Side-chain changes in a minibinder against ElaA

The target was protein ElaA from Gammaproteobacteria.

Target sequence: MQWQNLKFNQLNANTLYNILKLRVDVFVVEQACAYPELDDKDRHPETQHLIGLSPDGVLLAYARILPPGLSYPEASIGRVVVSPAGRGQGLATPLMQHAIEAALNTWPDAGIQIGAQDYLNAFYQKLGFVACSEMYLEDDIPHIDMRYLPELCGI

Starting binder sequence: QNLEKKRRNIEANMRQVERALRRRGISEERRAEFRAIQEKLAERALKEGMSFPEFFEEMLREFRKLLAQ

Computed backbone of the complex, before any changes:
Amino acid sequence: MQWQNLKFNQLNANTLYNILKLRVDVFVVEQACAYPELDDKDRHPETQHLIGLSPDGVLLAYARILPPGLSYPEASIGRVVVSPAGRGQGLATPLMQHAIEAALNTWPDAGIQIGAQDYLNAFYQKLGFVACSEMYLEDDIPHIDMRYLPELCGI
Amino acid sequence: QNLEKKRRNIEANMRQVERALRRRGISEERRAEFRAIQEKLAERALKEGMSFPEFFEEMLREFRKLLAQ
Repeated sequence: MQWQNLKFNQLNANTLYNILKLRVDVFVVEQACAYPELDDKDRHPETQHLIGLSPDGVLLAYARILPPGLSYPEASIGRVVVSPAGRGQGLATPLMQHAIEAALNTWPDAGIQIGAQDYLNAFYQKLGFVACSEMYLEDDIPHIDMRYLPELCGI
Repeated sequence: QNLEKKRRNIEANMRQVERALRRRGISEERRAEFRAIQEKLAERALKEGMSFPEFFEEMLREFRKLLAQ
């Protein structure tokens, strides 16, 4: 696996297309959820696009890392996805570890907050996230906000 | 969400904090003092209209104070 972290102005057209196709194919088509998946946060100059590539250059994993103040006062990680071709290889863990590292290296004092589907609570807790909001419904799916606080986890 | 979900979130938070303090070697006496703070915060969240996010922020503030001492 080769991991790359790119700003919007570092994305060429093919890479941008592959990222957006992966997100739409999974979040809109596979999950059968019609919503404006492209939300303009992709073009913010401090937004980071983290991609995981196979040795042959195939896009297998993606996460979007947003600067403090854009979605939360903290930095945030979202659009976390592993492609159908990448599933079953345990890629979600290294994807999130790289995303956390990137956010901490870029904004070491800002903290990190995510909006997580509730059923992934245990997965994110193993990575150092702690539930910090009441549960809410988004598109009829339970969600909870979580904050990166390894001092409250066994890390 | 309903009051039962809020109670479960508070209880899970309290268990997580207790584990974190034990791993850091905080004495039983200091853990008991912090637990009393958490119980007061939980009572406010469950009986007096404090939201879970407000509970979490107050708990985190107190947790960091304890660690700074």

All structures and binding effects described here were predicted by computation, and none was measured in an experiment.

The Q16T change, in helix 1 of the binder, was predicted to be harmless. Glutamine had rested against the target's V130, whereas the shorter threonine met the target's L152. One nonpolar contact appeared to make up for the other, and the starting design remained the parent, the design on which the next change was made.

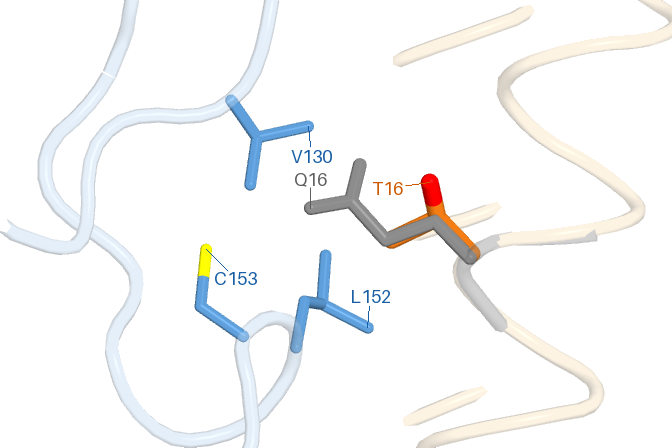
Q16T near target residues V130, L152 and C153, with the old side chain in gray, the new one in orange and the target's residues in blue. In every panel, a dashed line is a polar contact in that particular model; the discussion ignores those that don't recur across predictions.

F52Y, in binder helix 3, was predicted to be helpful. Phenylalanine had lain along the target's C132, S133 and E134. Tyrosine covered A131, C132 and S133 and hydrogen-bonded to the A131 backbone, suggesting that this stretch suited a ring with a polar tip. Elsewhere, binder R23 gained a hydrogen bond to the backbone of target L152, and binder F56 exchanged target L149 for R147. This design became the parent.

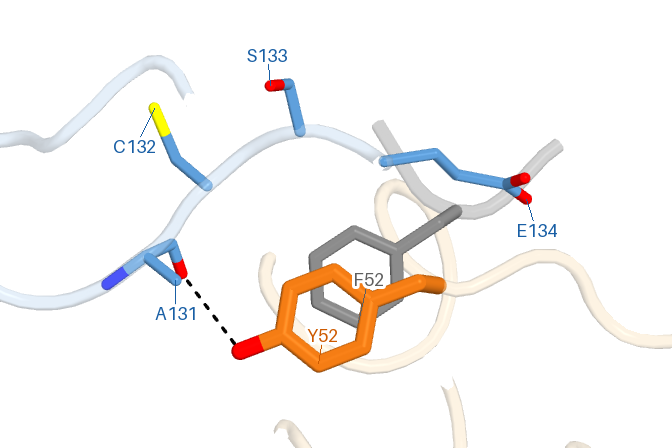
F52Y beside target residues A131, C132, S133 and E134.

In helix 1, A20V was predicted to be very harmful. The alanine had sat against the target's L152, and with valine the binder could not be placed reliably. A methyl group may have been all that fitted at this close approach.

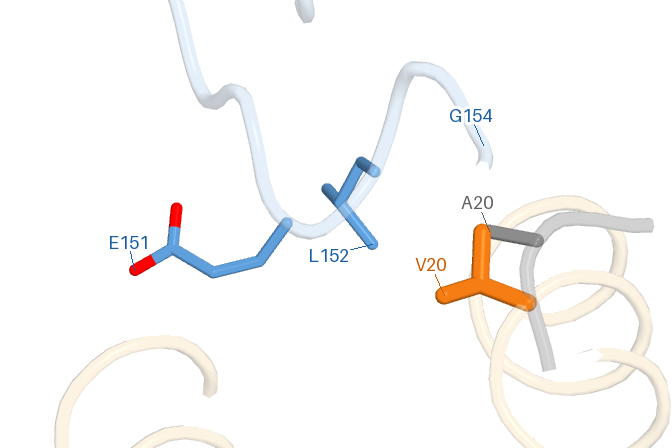
A20V with the target's E151, L152 and G154.

The prediction for F56W, in helix 3, was also strongly harmful. The parent's phenyl ring touched target V130, C132 and R147, but the tryptophan design gave no dependable model of the complex. The larger indole probably did not fit among those neighbors.

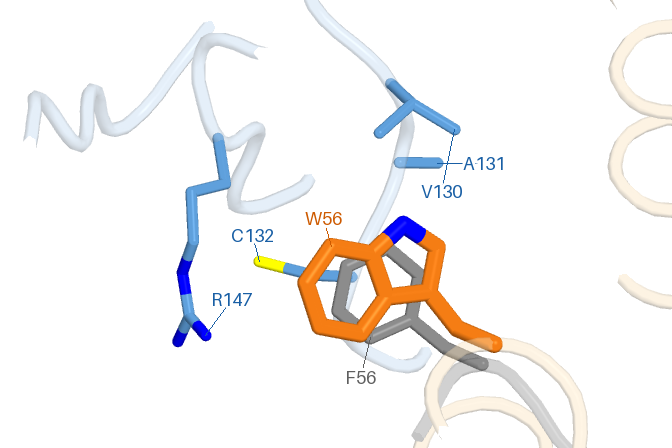
F56W among target residues V130, A131, C132 and R147.

Q16Y was predicted to be harmful. In the current parent, this helix 1 glutamine contacted target Q125, V130 and L152 and hydrogen-bonded to the backbone of F129. Tyrosine stayed against Q125 and V130 and formed a hydrogen bond to Q125, which apparently did not repay the loss of the backbone bond and the L152 contact.

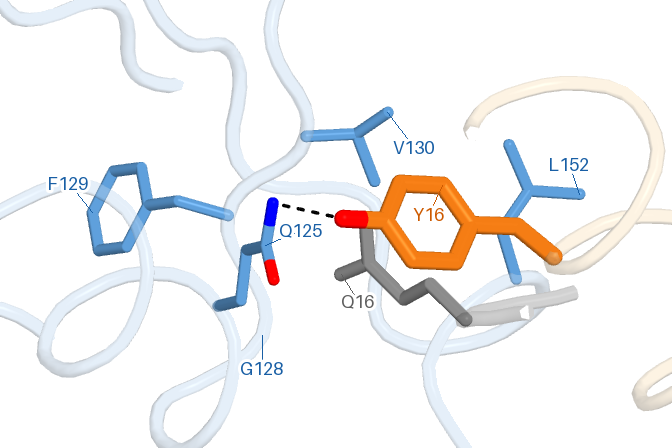
Q16Y near the target's Q125, F129, V130 and L152.

Replacing the helix 3 tyrosine through Y52L was predicted to be very harmful. The ring had spanned target A131 to S133 and bonded to the backbone there; with leucine, the binding arrangement was uncertain. A branched aliphatic side chain offers neither a flat face nor a hydroxyl, and either loss may have mattered.

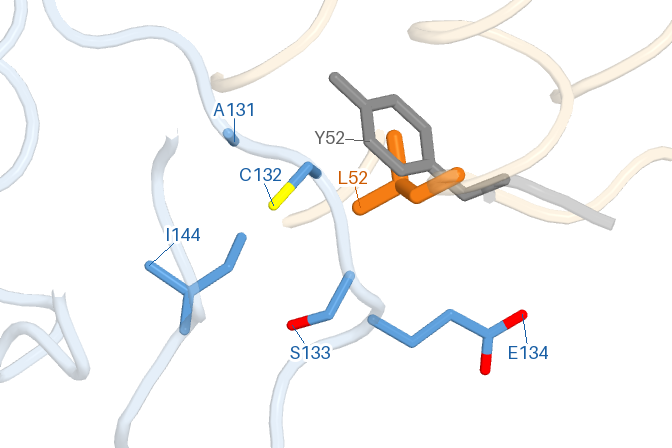
Y52L alongside target residues A131 to E134 and I144.

F63Y, further along helix 3, was predicted to be harmful. Tyrosine kept the phenylalanine's contacts with target E151 and L152 and added a hydrogen bond to the E151 backbone, while binder R23 lost its bond to the backbone of target L152. A hydroxyl must shed water to enter an interface, so this exchange may have been a net cost.

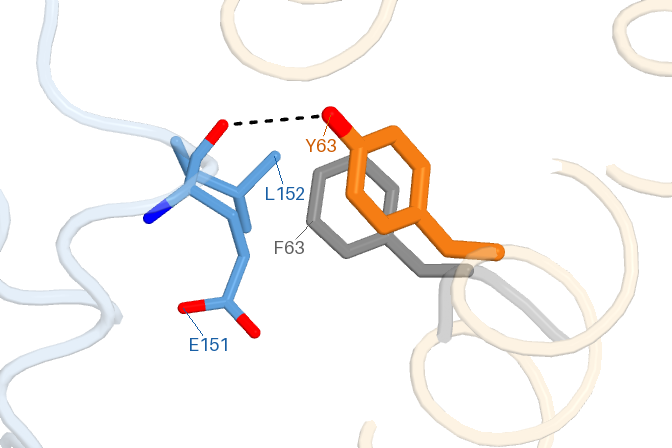
F63Y next to the target's E151 and L152.

The Y52D design came out as harmful in the prediction. Tyrosine's contacts with target A131, C132 and S133 gave way to a complex too uncertain to interpret. A short, charged aspartate was presumably a poor cover for the surface that had lain under the ring.

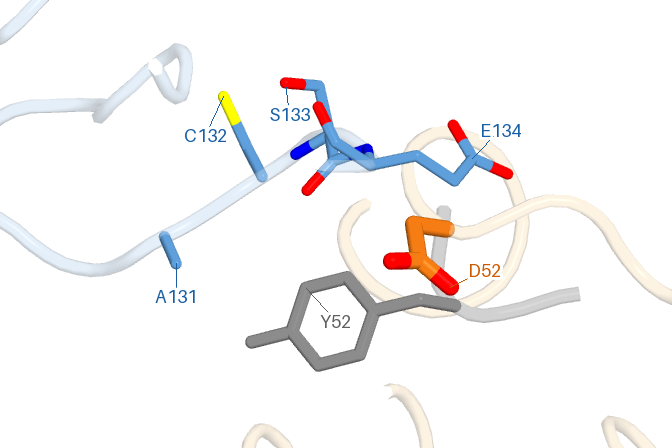
Y52D with target residues A131, C132, S133 and E134.

Back in helix 1, Q16F was predicted to be harmful. Phenylalanine touched target V130, L152 and C153, but gave up glutamine's Q125 contact and its hydrogen bond to the F129 backbone. Binder F56 gained target L149, and binder R23 lost its bond to the backbone of target C153. Both rings tried at position 16 had fared poorly, while threonine had been tolerated in the starting design, suggesting a preference for a smaller polar side chain.

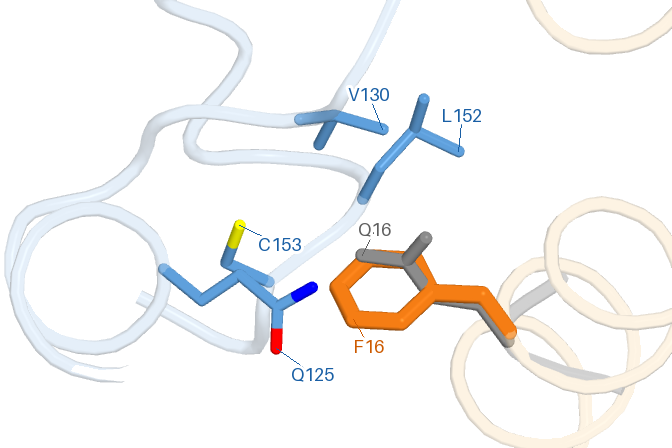
Q16F near target Q125, V130, L152 and C153, with the old binder laid onto the new pose.

R24D, a charge reversal in helix 1, was predicted to be severely harmful. Arginine had leaned against the target's E151, and the aspartate design had no trustworthy placement. Repulsion between the two carboxylates was a plausible cause, as was aspartate's weaker tendency to form a helix.

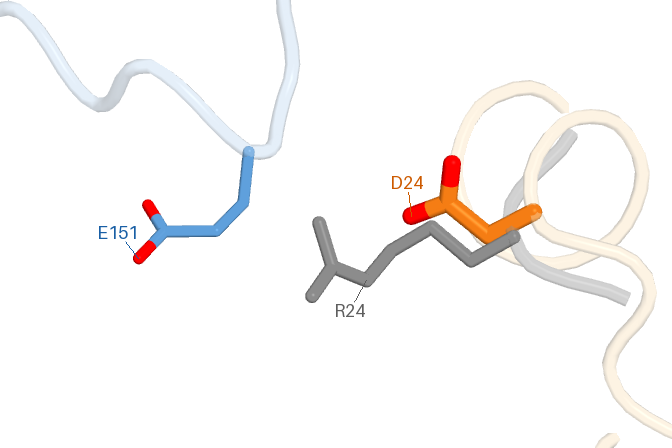
R24D and the target's E151, with the variant laid onto the parent's pose.

V17W, also in helix 1, was predicted to be harmless. Valine had only grazed target L152, whereas tryptophan reached V130, L149 and L152. Binder N13 gained a hydrogen bond to the backbone of target A131, but binder Y52 and R23 lost theirs to target A131 and C153, respectively. The gains and losses seemed to cancel, and the change was not kept.

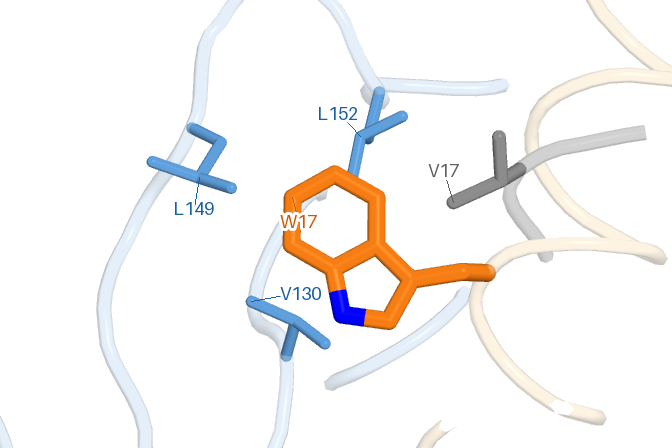
V17W among the target's V130, L149 and L152.

At the binder's N-terminus, Q1H was predicted to be neutral. Neither side chain made lasting contact with the target, which fitted that outcome. Although binder F56 picked up target L149, the parent stayed as it was.

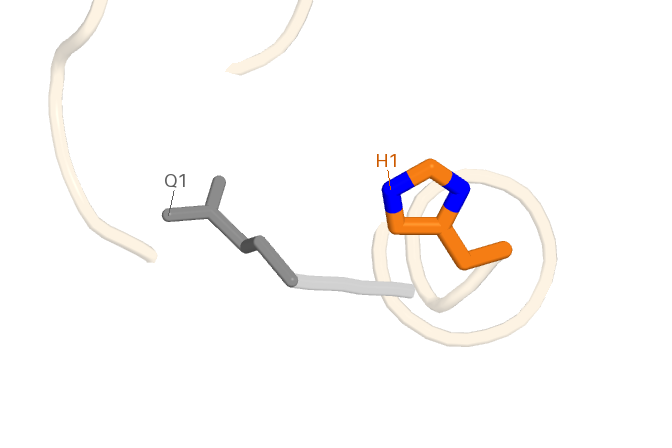
Q1H with the old binder laid onto the new pose and no target residue close enough to be drawn.

L60F, in helix 3, was predicted to be harmful. Leucine had met the target's L149, and phenylalanine left the binder's position unresolved. Both residues are hydrophobic, so the ring's size or rigid shape was the likelier problem.

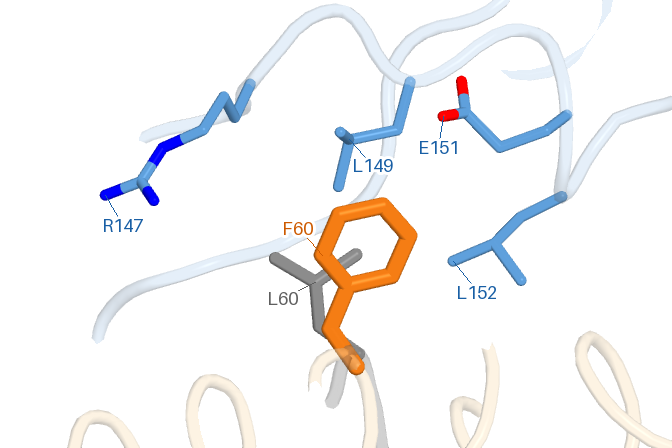
L60F near target residues R147, L149, E151 and L152.

The helix 1 change A20M was modelled as very harmful. Where alanine had fitted against target L152, methionine yielded no reliable complex. A flexible side chain had now fared as poorly as branched valine, strengthening the inference that space here was tight.

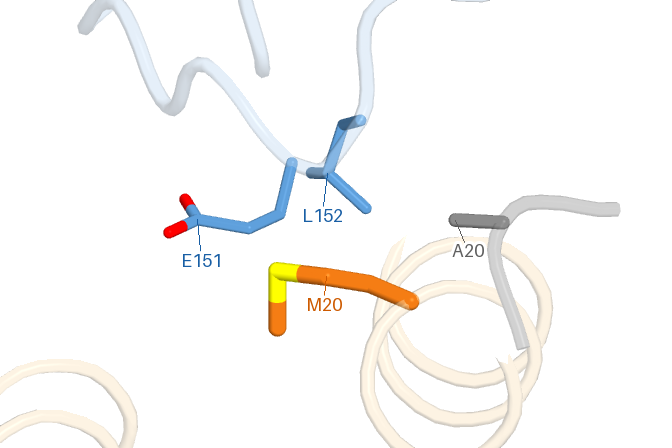
A20M beside the target's E151 and L152.

P53H, early in helix 3, was predicted to be harmful. Proline's contact with target E134 was replaced by a hydrogen bond from histidine to the backbone of target C132. Proline often suits the first turn of a helix, and its rigidity and fit may have been worth more than the new bond.

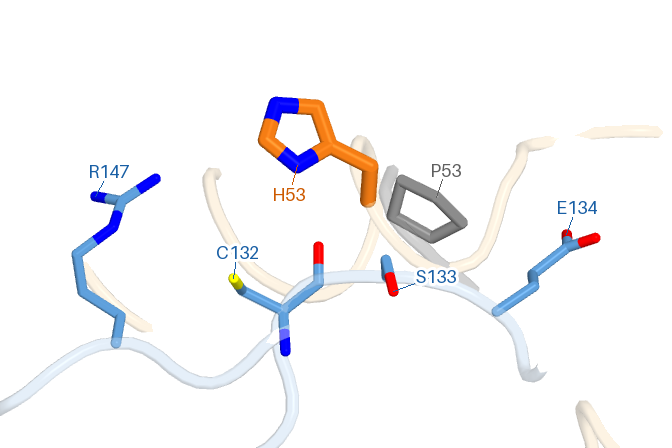
P53H with target residues C132, S133, E134 and R147.

In the loop before helix 3, S51N was predicted to be harmless. Serine had just brushed target E134, and asparagine held no consistent contact. Binder R23 lost its hydrogen bonds to the backbone of target L152 and C153 without evident cost, a caution against blaming other outcomes on those bonds alone. The change was not carried forward.

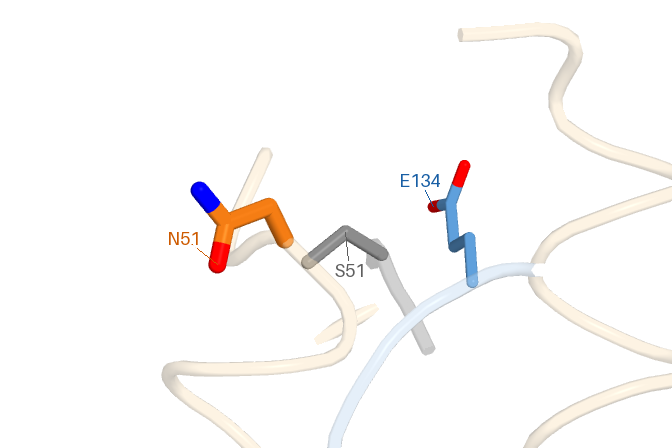
S51N near the target's E134.

A12S, in helix 1, was predicted to be harmful. Alanine had scarcely reached target Q125, and serine hydrogen-bonded to it. Binder F56 shifted from target R147 to L149, binder L60 gained target L152, and binder R23 lost its bond to that residue's backbone. These contacts did not clearly explain the outcome, though serine's lower helix propensity may have contributed.

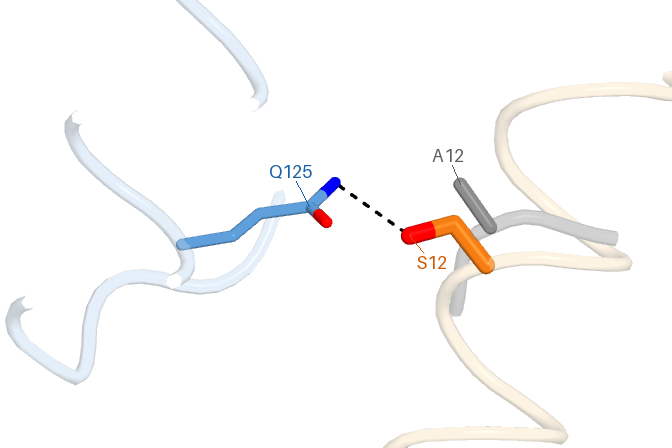
A12S next to target residue Q125.

Enlarging the helix 3 ring with Y52W was predicted to be harmful. Tryptophan still covered target A131, C132 and S133 but lacked tyrosine's hydrogen bond to the A131 backbone. Binder N13 bonded there instead, and binder F56 gained target L149. Tyrosine had thus outperformed phenylalanine, leucine, aspartate and tryptophan, perhaps because it alone combined a single ring with a polar tip.

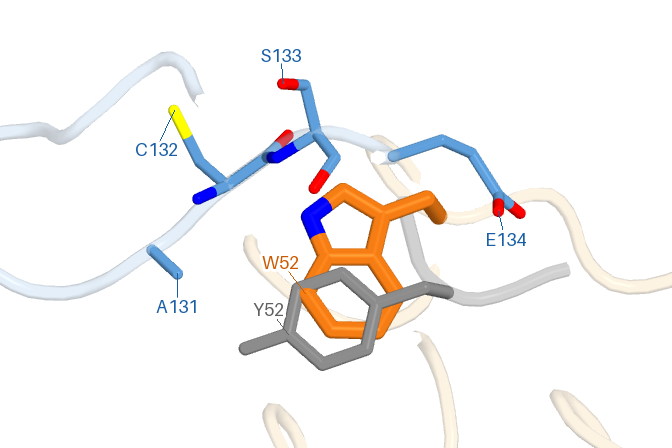
Y52W alongside the target's A131, C132, S133 and E134.

M59F, in helix 3, was predicted to be very helpful, and it was kept. Methionine had made no sustained contact with the target, whereas phenylalanine reached the target's L149, plausibly extending the hydrophobic patch beside binder L60. Binder K6 also gained a salt bridge with target E134. Meanwhile, binder Q16 lost its contact with target V130, and binder R23 and Y52 lost their hydrogen bonds to the backbone of target L152 and A131, respectively. The tyrosine's bond to A131 therefore appeared dispensable in this design.

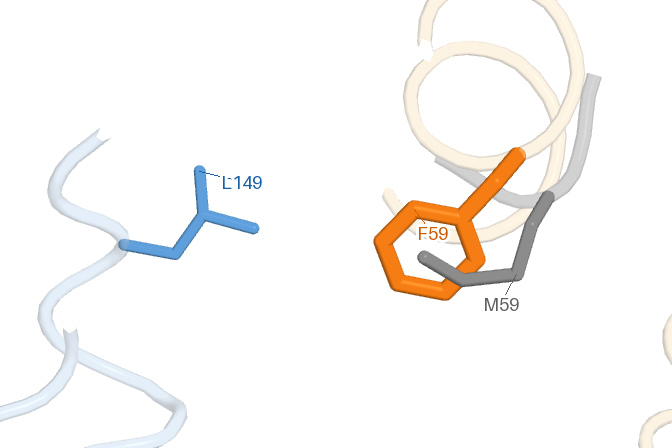
M59F beside target residue L149.

The best design overall carried F52Y and M59F. It was predicted to be a large improvement on the start, and its interface was modelled with confidence.

Final binder sequence: QNLEKKRRNIEANMRQVERALRRRGISEERRAEFRAIQEKLAERALKEGMSYPEFFEEFLREFRKLLAQ

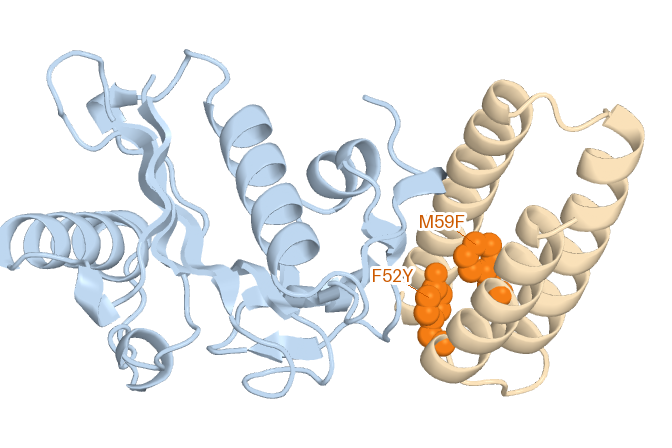
The whole final complex, with the target in pale blue, the binder in pale orange and the side chains changed by F52Y and M59F as orange spheres.

Taken together, the predictions favored a largely hydrophobic face on binder helix 3. It placed tyrosine at 52 along target A131 to E134, proline at 53 against S133, and phenylalanine at 56 among V130, C132 and R147. Phenylalanine at 59 and leucine at 60 shared target L149, and phenylalanine at 63 met target E151 and L152. On helix 1, the predictions favored alanine at 20 against target L152, alanine at 12, and a modest polar residue at 16, where glutamine bonded to the backbone of target Q125 and F129.

Complementary charges surrounded this core, with binder K5, K6, E57 and R64 paired with target D118, E134, R147 and E151, respectively. Binder N9 hydrogen-bonded to target N121, and binder R23 to the backbone of target E151 and C153. None of these binder residues was changed, so their individual worth remained untested.

The predictions disfavored larger side chains at binder positions 20, 56 and 60, aromatic rings at 16, every tested alternative to tyrosine at 52, and aspartate at 24 near target E151. New hydrogen bonds from positions 12, 16, 53 and 63 all came in designs predicted to be worse. Added bulk fared best where the old side chain had made little or no contact with the target and the new one could reach its L149, being tolerated at binder position 17 and strongly favored at 59.